# Designing a minibinder against ribosomal protein bS6

The target is bS6, a protein of the small subunit of the bacterial ribosome. Its site is a face of β-strands bearing nonpolar, aromatic and charged side chains, together with an acidic loop that follows the last strand.

Target sequence: MPLYETMLIARQDLSPAQVDELAAGYAKIITDGDGTVLKTDNWGLKTLGYRIQKNKKGHYVLFNFDTQSPALLEMERLMRLSEDVLRYISVKVDAFAVEEEEPETTDEKKEAA

Starting binder, an 84-residue helical miniprotein: GEEARKEFREFLERFREALARLLENADEYEDVEELLDAFRRIVRAYNREFKRIYKKFKDREVAREAQVEFLEIALDARDKILAQ

Predicted complex (target, then binder):
């Protein structure tokens, strides 16, 4: 029942396929713990856009999870150990800031017909 | 559109200011866990307001961009808390 928004920033030299694999691996940790992955939103390579400019880019991936805290904490533990993950944060929320992304697909198909 | 973008920009500034105040008052907390609890309460409250703004405008592209910034603001504040 707990809902989380998680943002993961992966090192820039990963290929898009490697980032997808990384994201899928973390999603699997959640589903193995009986959680649900409601959204995975891969933004691709972005300039790190907080306070400093001395770098660098990273691959941003956003997730919406419906999961119990033990599964989330295990995922975060593995993110902390990973050489591929630069930064991450999960925030517990009462509701997702942007609700499920189903309208993008549906609206586009309707308009294109 | 433009009104949604303005509303989210103003909201994000208020969120940034709320976390800045938390960090300015960090020494009023007994330990880092209490400070993190306050951080989590603020983030949860602002997430609710974010959703209210989204429901008002239903501009998914603008909200999606704002969500990344919202999480970056939270990440930066959380890391500053942990550096203490």
């Amino acid at each position: 029942m707990p809902l989380y928004e998680t943002m993961l920033i992966a090192r820039q030299d990963l290929s898009p396929a490697q980032v997808d694999e990384l994201a899928a691996g973390y999603a699997k940790i959640i589903t193995d713990g009986d959680g649900t992955v409601l959204k995975t939103d891969n933004w691709g390579l972005k300039t790190l856009g907080y306070r400093i400019q001395k770098n660098k880019k990273g691959h941003y991936v956003l997730f919406n999870f419906d999961t119990q805290s033990p599964a989330l904490l295990e995922m975060e533990r593995l993110m902390r150990l990973s050489e591929d993950v630069l930064r991450y944060i999960s925030v517990k929320v009462d509701a997702f800031a942007v609700e499920e992304e189903e309208p993008e697909t549906t609206d586009e198909k309707k308009e294109a017909a | 559109g433009e009104e949604a973008r303005k509303e989210f920009r103003e909201f994000l500034e208020r969120f940034r200011e709320a976390l800045a105040r938390l960090l300015e008052n960090a020494d009023e907390y007994e330990d880092v866990e209490e400070l993190l609890d306050a951080f989590r309460r603020i983030v949860r409250a602002y997430n609710r307001e974010f959703k209210r703004i989204y429901k008002k405008f239903k501009d998914r592209e603008v909200a999606r961009e704002a969500q990344v910034e919202f999480l970056e603001i939270a990440l930066d504040a959380r890391d500053k808390i942990l550096a203490q």

Every structure and every change in binding described here is a model's prediction, not an experimental observation.

At the start, the binder's helix 2 runs along the target's Val91 to Val98, while helix 3 crosses the strands from Asp41 and Trp43 to Arg87. Each variant is made from the best design so far, the incumbent, and compared with it. Edits always refer to the binder.

## The two contact helices

What does R44Y do in helix 2? The variant is level with the incumbent by the score and is set aside. Arg44 rests against the target's Asp94, whereas tyrosine also covers Lys92 and Val93, and the binder's Arg60 gains a hydrogen bond to the backbone of Glu99. The added contacts bring no clear benefit.

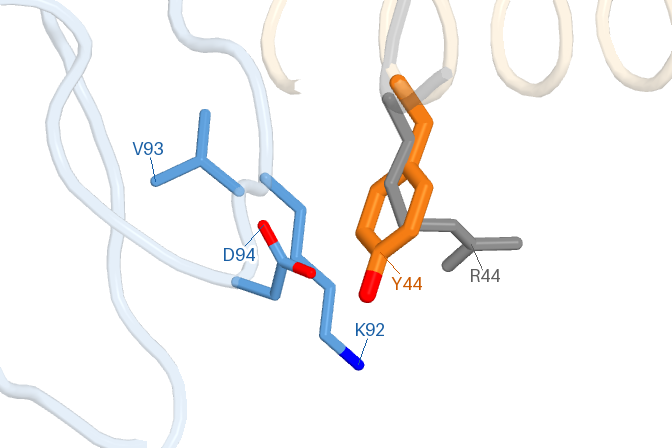
R44Y beside the target's Lys92, Val93 and Asp94, with the old side chain gray, the new one orange and target residues blue. These views use one predicted model apiece and draw its polar contacts as dashes; the text goes by what most predictions agree on, which may be fewer bonds.

How does Q67M, in helix 3, fare? It is inferior by the score. Gln67 lies against the target's Leu62, but methionine leans on Trp43 and the binder moves. Helix 2 gains some contacts while losing those with Val93, Ala95 and Ala97, so a poorer fit along the target's loop may be the cost.

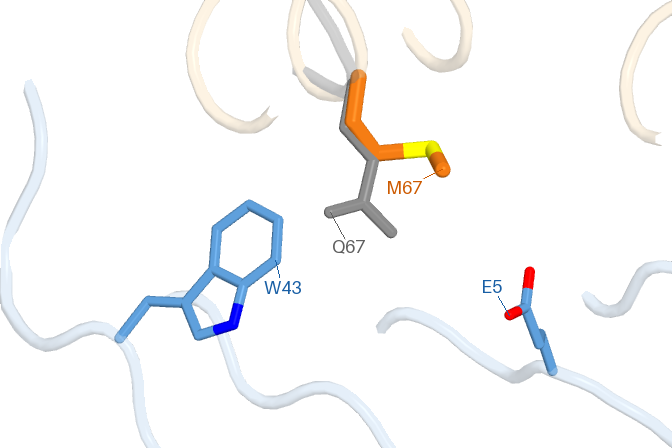
Q67M with the target's Glu5 and Trp43, the old binder laid onto the new pose.

What happens when R48K in helix 2 joins V68N and L71Y in helix 3? By the score, the variant is far inferior. Lys48 preserves the salt bridge to the target's Asp94. Val68 touches the target's Trp43, Tyr60 and Leu62, of which asparagine keeps only Tyr60. Tyr71 adds Ile89 and a hydrogen bond to Glu5, but also leaves Leu62. Polar groups probably suit this greasy patch poorly, though no edit can be blamed individually.

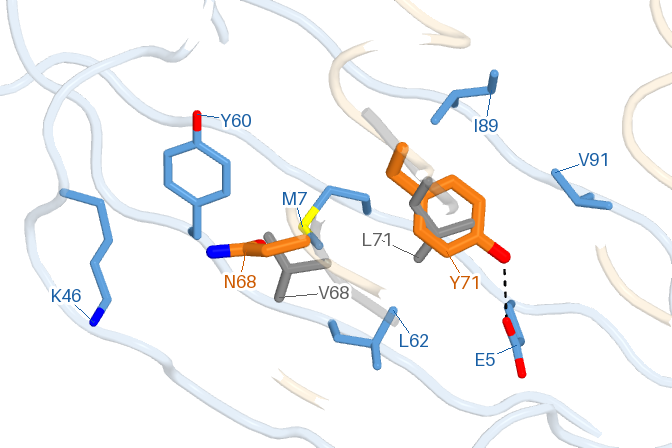
L71Y and V68N among the target's Glu5, Met7, Tyr60, Leu62, Ile89 and Val91.

What comes of R44Y and N47H in helix 2 with L75Y in helix 3? This variant is superior by the score and becomes the incumbent, carrying all three edits forward. His47 retains asparagine's hydrogen bond to the target's Glu5 and its contact with Val93, and now also presses on Glu5 and Ala97. Tyr75 adds Tyr88 to leucine's partners, Arg87 and Ile89. The binder's Lys51 gains a salt bridge to Asp94, while its Asp79 loses one to Arg87. Since R44Y alone is neutral, the gain plausibly involves the other rings, but neither is isolated.

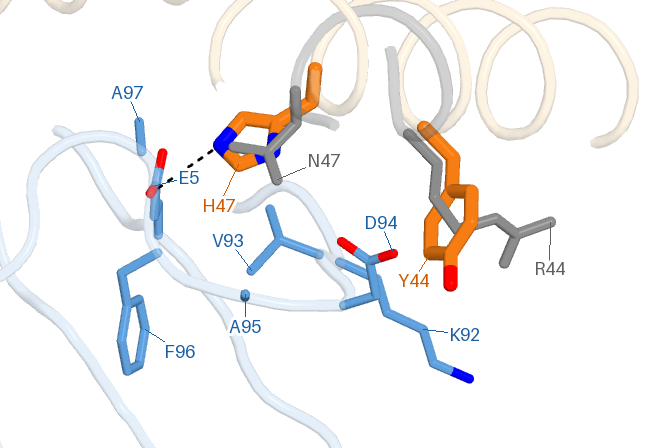
N47H and R44Y beside the target's Glu5 and the stretch from Lys92 to Ala97.

## Helix 3 and its surroundings

How does the design respond to L12F in helix 1 with R60L and R78K in helix 3? The result is far inferior by the score. Position 12 has no lasting target contact either way. Arg60 and Arg78 hydrogen-bond to the target's backbone at Glu99 and Tyr88, respectively, but neither replacement holds any contact, and the binder shifts. The arginines may fasten the two ends of the helix.

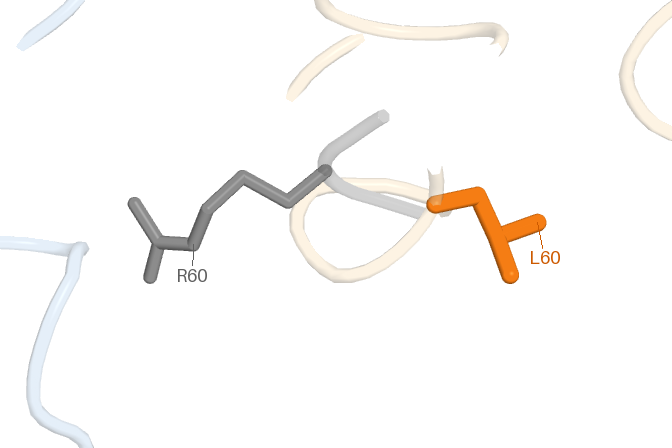
R60L, with the old binder laid onto the new pose and no target residue near enough to draw.

What about R16S, Y54R and E72Y, one in each helix? The score is about the same, so the incumbent stays. Ser16 gives up a glancing touch on the target's Tyr50. Position 54 trades packing on Val98 for a salt bridge to Glu99. Tyr72 keeps glutamate's hydrogen bond to Tyr60 and packs against Ile9 instead of Met7 and Tyr60. The binder settles differently, with gains and losses that seem to cancel.

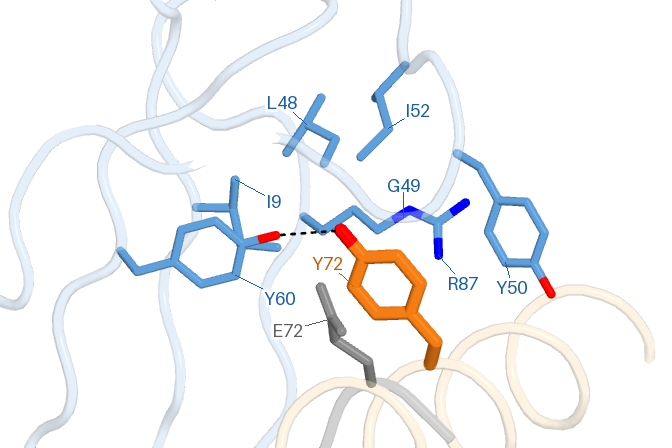
E72Y near the target's Ile9, Tyr50, Tyr60 and Arg87.

Where do Q67M, L71V and E72R, all in helix 3, leave the design? They leave it far inferior by the score. In this incumbent Gln67 hydrogen-bonds to the target's Glu5, which methionine cannot replicate. The shorter Val71 keeps Met7 and finds Ile89 but loses Leu62 and Val91. Arg72 abandons Met7 and Tyr60 for Tyr50, and loop contacts from Ala97 to Glu99 also disappear. Q67M is already unfavorable in the starting design, and thinner central packing may compound that.

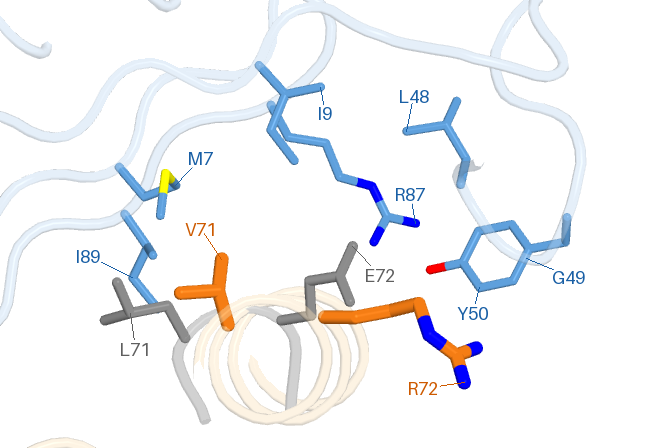
E72R and L71V with the target's Met7, Tyr50, Arg87 and Ile89.

What is the effect of R78V, late in helix 3? The score rates it inferior. Arginine lies against the target's Ile89 and donates a hydrogen bond to the Tyr88 backbone. Valine only grazes Ile89 and has no side-chain donor, suggesting that reach and hydrogen bonding matter here.

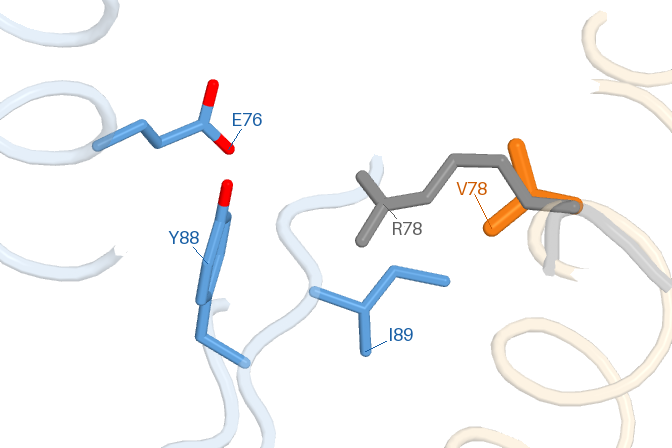
R78V beside the target's Glu76, Tyr88 and Ile89.

How do H47M in helix 2 and R60M and R64F in helix 3 perform together? The variant is far inferior by the score. The old side chains provide hydrogen bonds to the target's Glu5 and Glu99 backbone and a salt bridge to Asp41. Nonpolar replacements can supply none of these, a likely reason for the drop, but the model cannot place this binder reliably, so its new contacts are unknown.

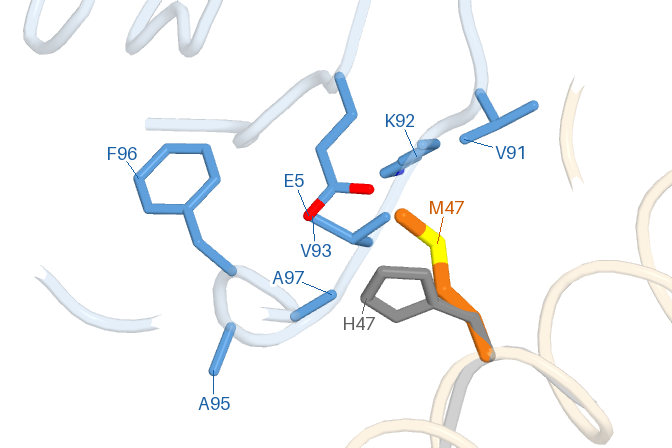
H47M near the target's Glu5, Val93 and Ala97, the variant laid onto the earlier design's pose.

## The middle of helix 3

What does Q67H do? It is superior by the score and is carried forward in the new incumbent. Like glutamine, histidine hydrogen-bonds to the target's Glu5, but it packs against Glu5 and Ala97 instead of Leu62. Set beside the methionine results, this suggests that the position suits a polar ring, able to satisfy the carboxylate while touching the loop.

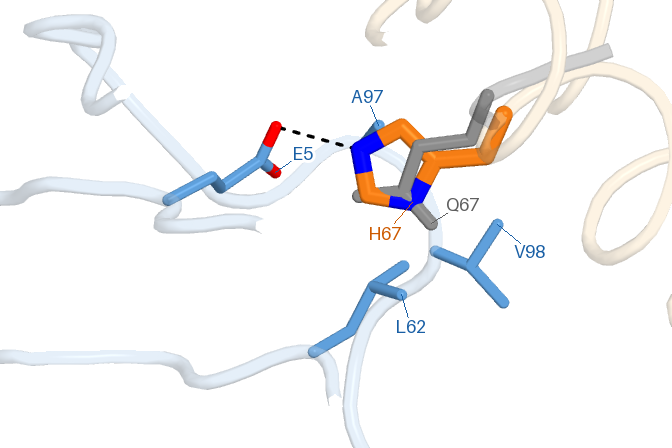
Q67H with the target's Glu5, Leu62, Ala97 and Val98.

How does E72L compare? The score is essentially unchanged, and the edit is not kept. Leucine stays on the target's Met7 but loses glutamate's packing and hydrogen bond with Tyr60, while the binder's Leu71 slips off Leu62. That hydrogen bond appears dispensable, perhaps because burying a carboxylate costs about as much as the bond returns.

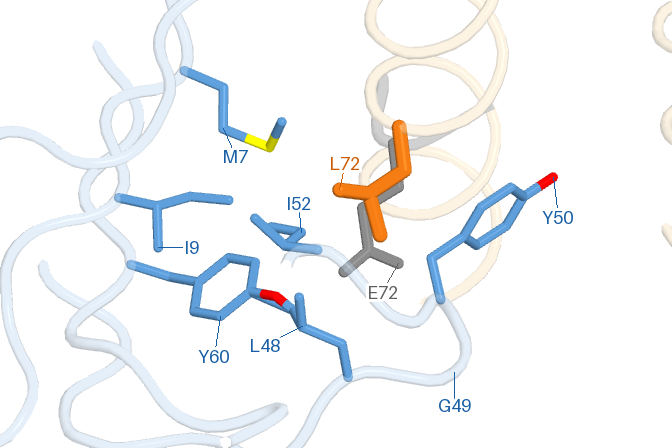
E72L near the target's Met7, Leu48 and Tyr60.

And V68I, one turn earlier? It ties with the incumbent by the score, and valine remains. Isoleucine keeps the contacts with the target's Trp43, Tyr60 and Leu62 and adds Lys46. The patch evidently has room for an extra carbon without rewarding it.

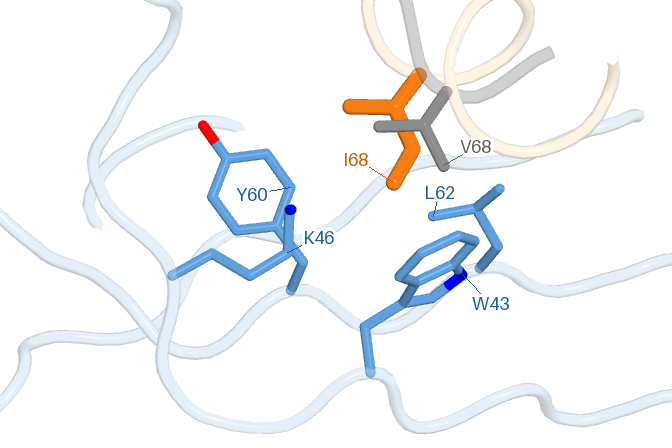
V68I among the target's Trp43, Lys46, Tyr60 and Leu62.

What follows from pairing E72L with K6R and D27G in helix 1? The score hardly differs, leaving the incumbent in place. Positions 6 and 27 make no persistent target contact before or after. Leu72 packs against the target's Met7, Leu48 and Tyr60 without glutamate's hydrogen bond, and the binder's Asp76 loses a salt bridge to Arg87. Neither polar link seems essential.

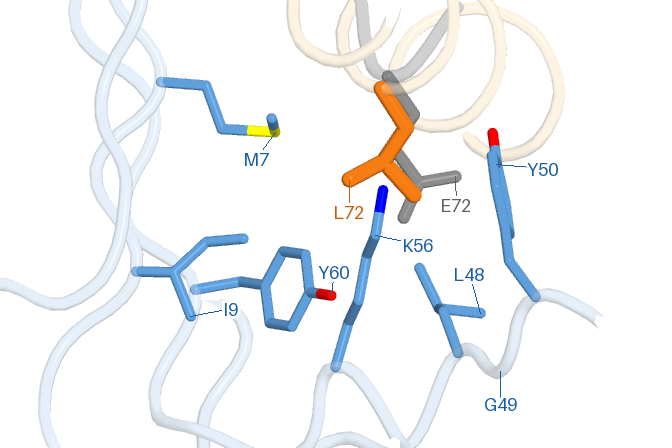
E72L with the target's Met7, Leu48, Tyr50 and Tyr60.

What do R60H, V68K and R78I do along helix 3? By the score they make a far inferior variant. They remove both arginines that bond to the target's backbone and put a charge where valine meets Trp43, Tyr60 and Leu62. Any of these could contribute, but no trustworthy binding arrangement emerges to show the new contacts.

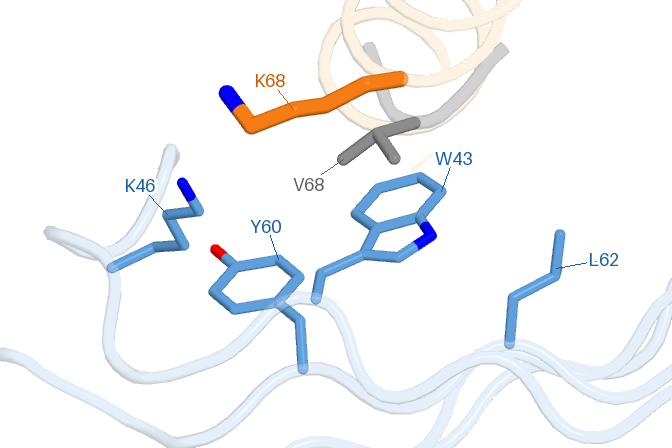
V68K with the target's Trp43, Lys46, Tyr60 and Leu62.

## The rim of the interface

How does R64Q, early in helix 3, turn out? It is inferior by the score. Glutamine still rests on the target's Trp43 but loses the salt bridge to Asp41, and the binder's Leu71 parts from Leu62. The edit also removes a positive charge near the target's Lys39, so the attraction to Asp41 apparently outweighs that repulsion.

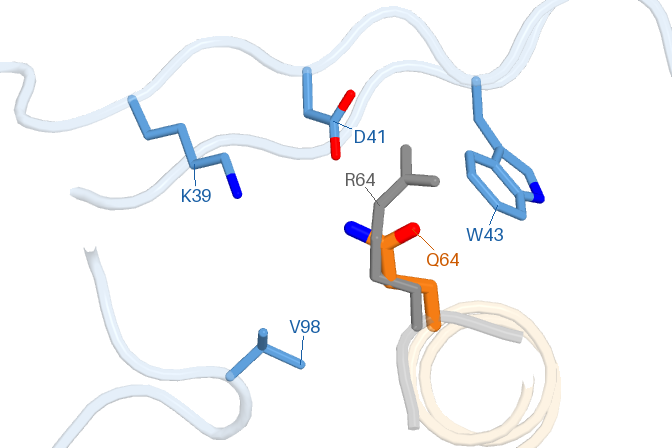
R64Q with the target's Lys39, Asp41, Trp43 and Val98.

What does F50W do in helix 2? This variant is inferior by the score. Both rings touch the target's Ala97, but the binder's neighboring residues change partners: His47 loses Ala97, Lys51 loses Phe96, and Tyr54 moves from Val98 to Ala97. The bulkier tryptophan may push the loop out of place.

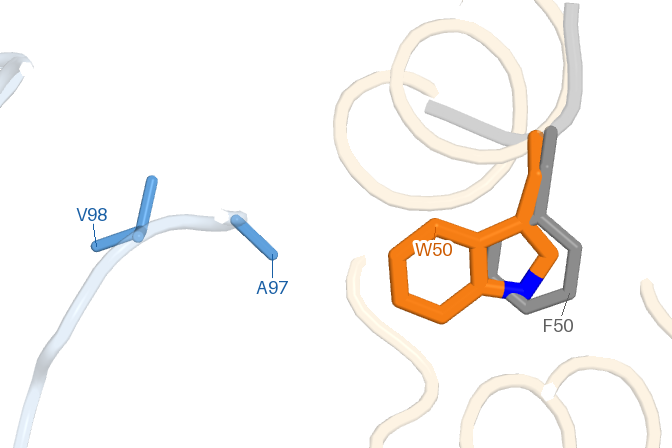
F50W beside the target's Ala97 and Val98.

What about L82E, at the tip of helix 3? The score shows no real difference, and the edit is dropped. Neither leucine nor glutamate stays in contact with the target, which probably explains the indifference.

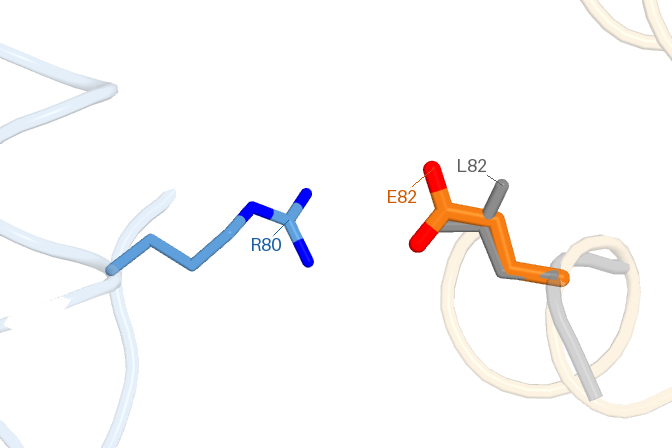
L82E with the target's Arg80.

How does Y44H in helix 2 fare with R60K and A74I in helix 3? The combination is far inferior by the score. His44 exchanges packing along the target's Lys92 to Asp94 for a hydrogen bond to the Lys92 backbone. Lys60 keeps Val98 but loses the bond to Glu99. Where Ala74 just brushes Ile89, isoleucine presses on Ile89 and Val91, while the binder's Val43 loses Val91 and its Arg78 loses the bond to Tyr88. Crowding and lost backbone bonds are both plausible causes.

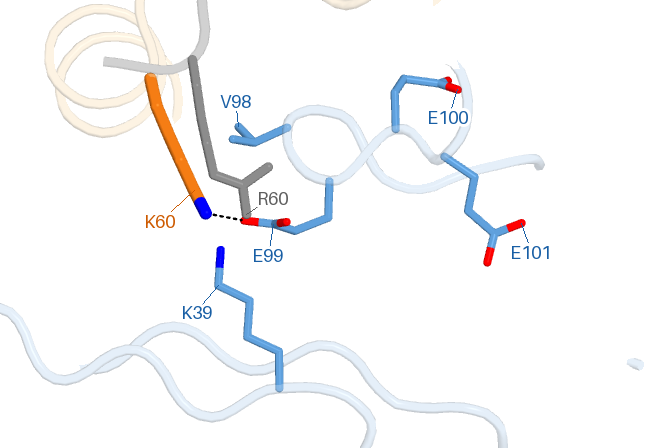
R60K with the target's Lys39 and the stretch from Val98 to Glu101.

## What bS6 wants from a binder

The best design overall carries R44Y, N47H, Q67H and L75Y. It is superior to the start by the score, and its interface is predicted with confidence.

Final sequence: GEEARKEFREFLERFREALARLLENADEYEDVEELLDAFRRIVYAYHREFKRIYKKFKDREVAREAHVEFLEIAYDARDKILAQ

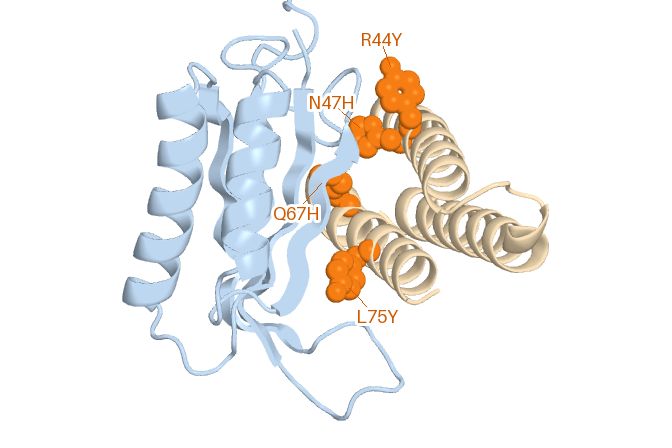
The final complex, with the target pale blue, the binder pale orange and side chains that differ from the start as orange spheres.

At the center, the predictions favor polar rings around the target's Glu5: binder His67, supported by a single edit, and His47, which arrives together with Tyr44 and Tyr75. Beside them they favor aliphatic side chains, valine or isoleucine at 68 and leucine at 71, covering the target's Met7, Trp43, Tyr60, Leu62 and Val91.

Toward the edges they favor binder Arg64 against the target's Asp41 and Arg78 against the Tyr88 backbone. Arg60, at the Glu99 backbone, also looks worth keeping: every variant replacing it is far inferior, though each includes other edits. Along the loop, phenylalanine at binder position 50 is preferred to tryptophan.

Position 72 accepts leucine as well as glutamate, and the non-contacting positions 6, 27 and 82 tolerate the changes tried. The predictions argue against methionine at 67, against stripping hydrogen-bond donors from the edges and, less directly, against polar or charged groups on the nonpolar patch. Extra contacts alone are not enough to improve predicted binding.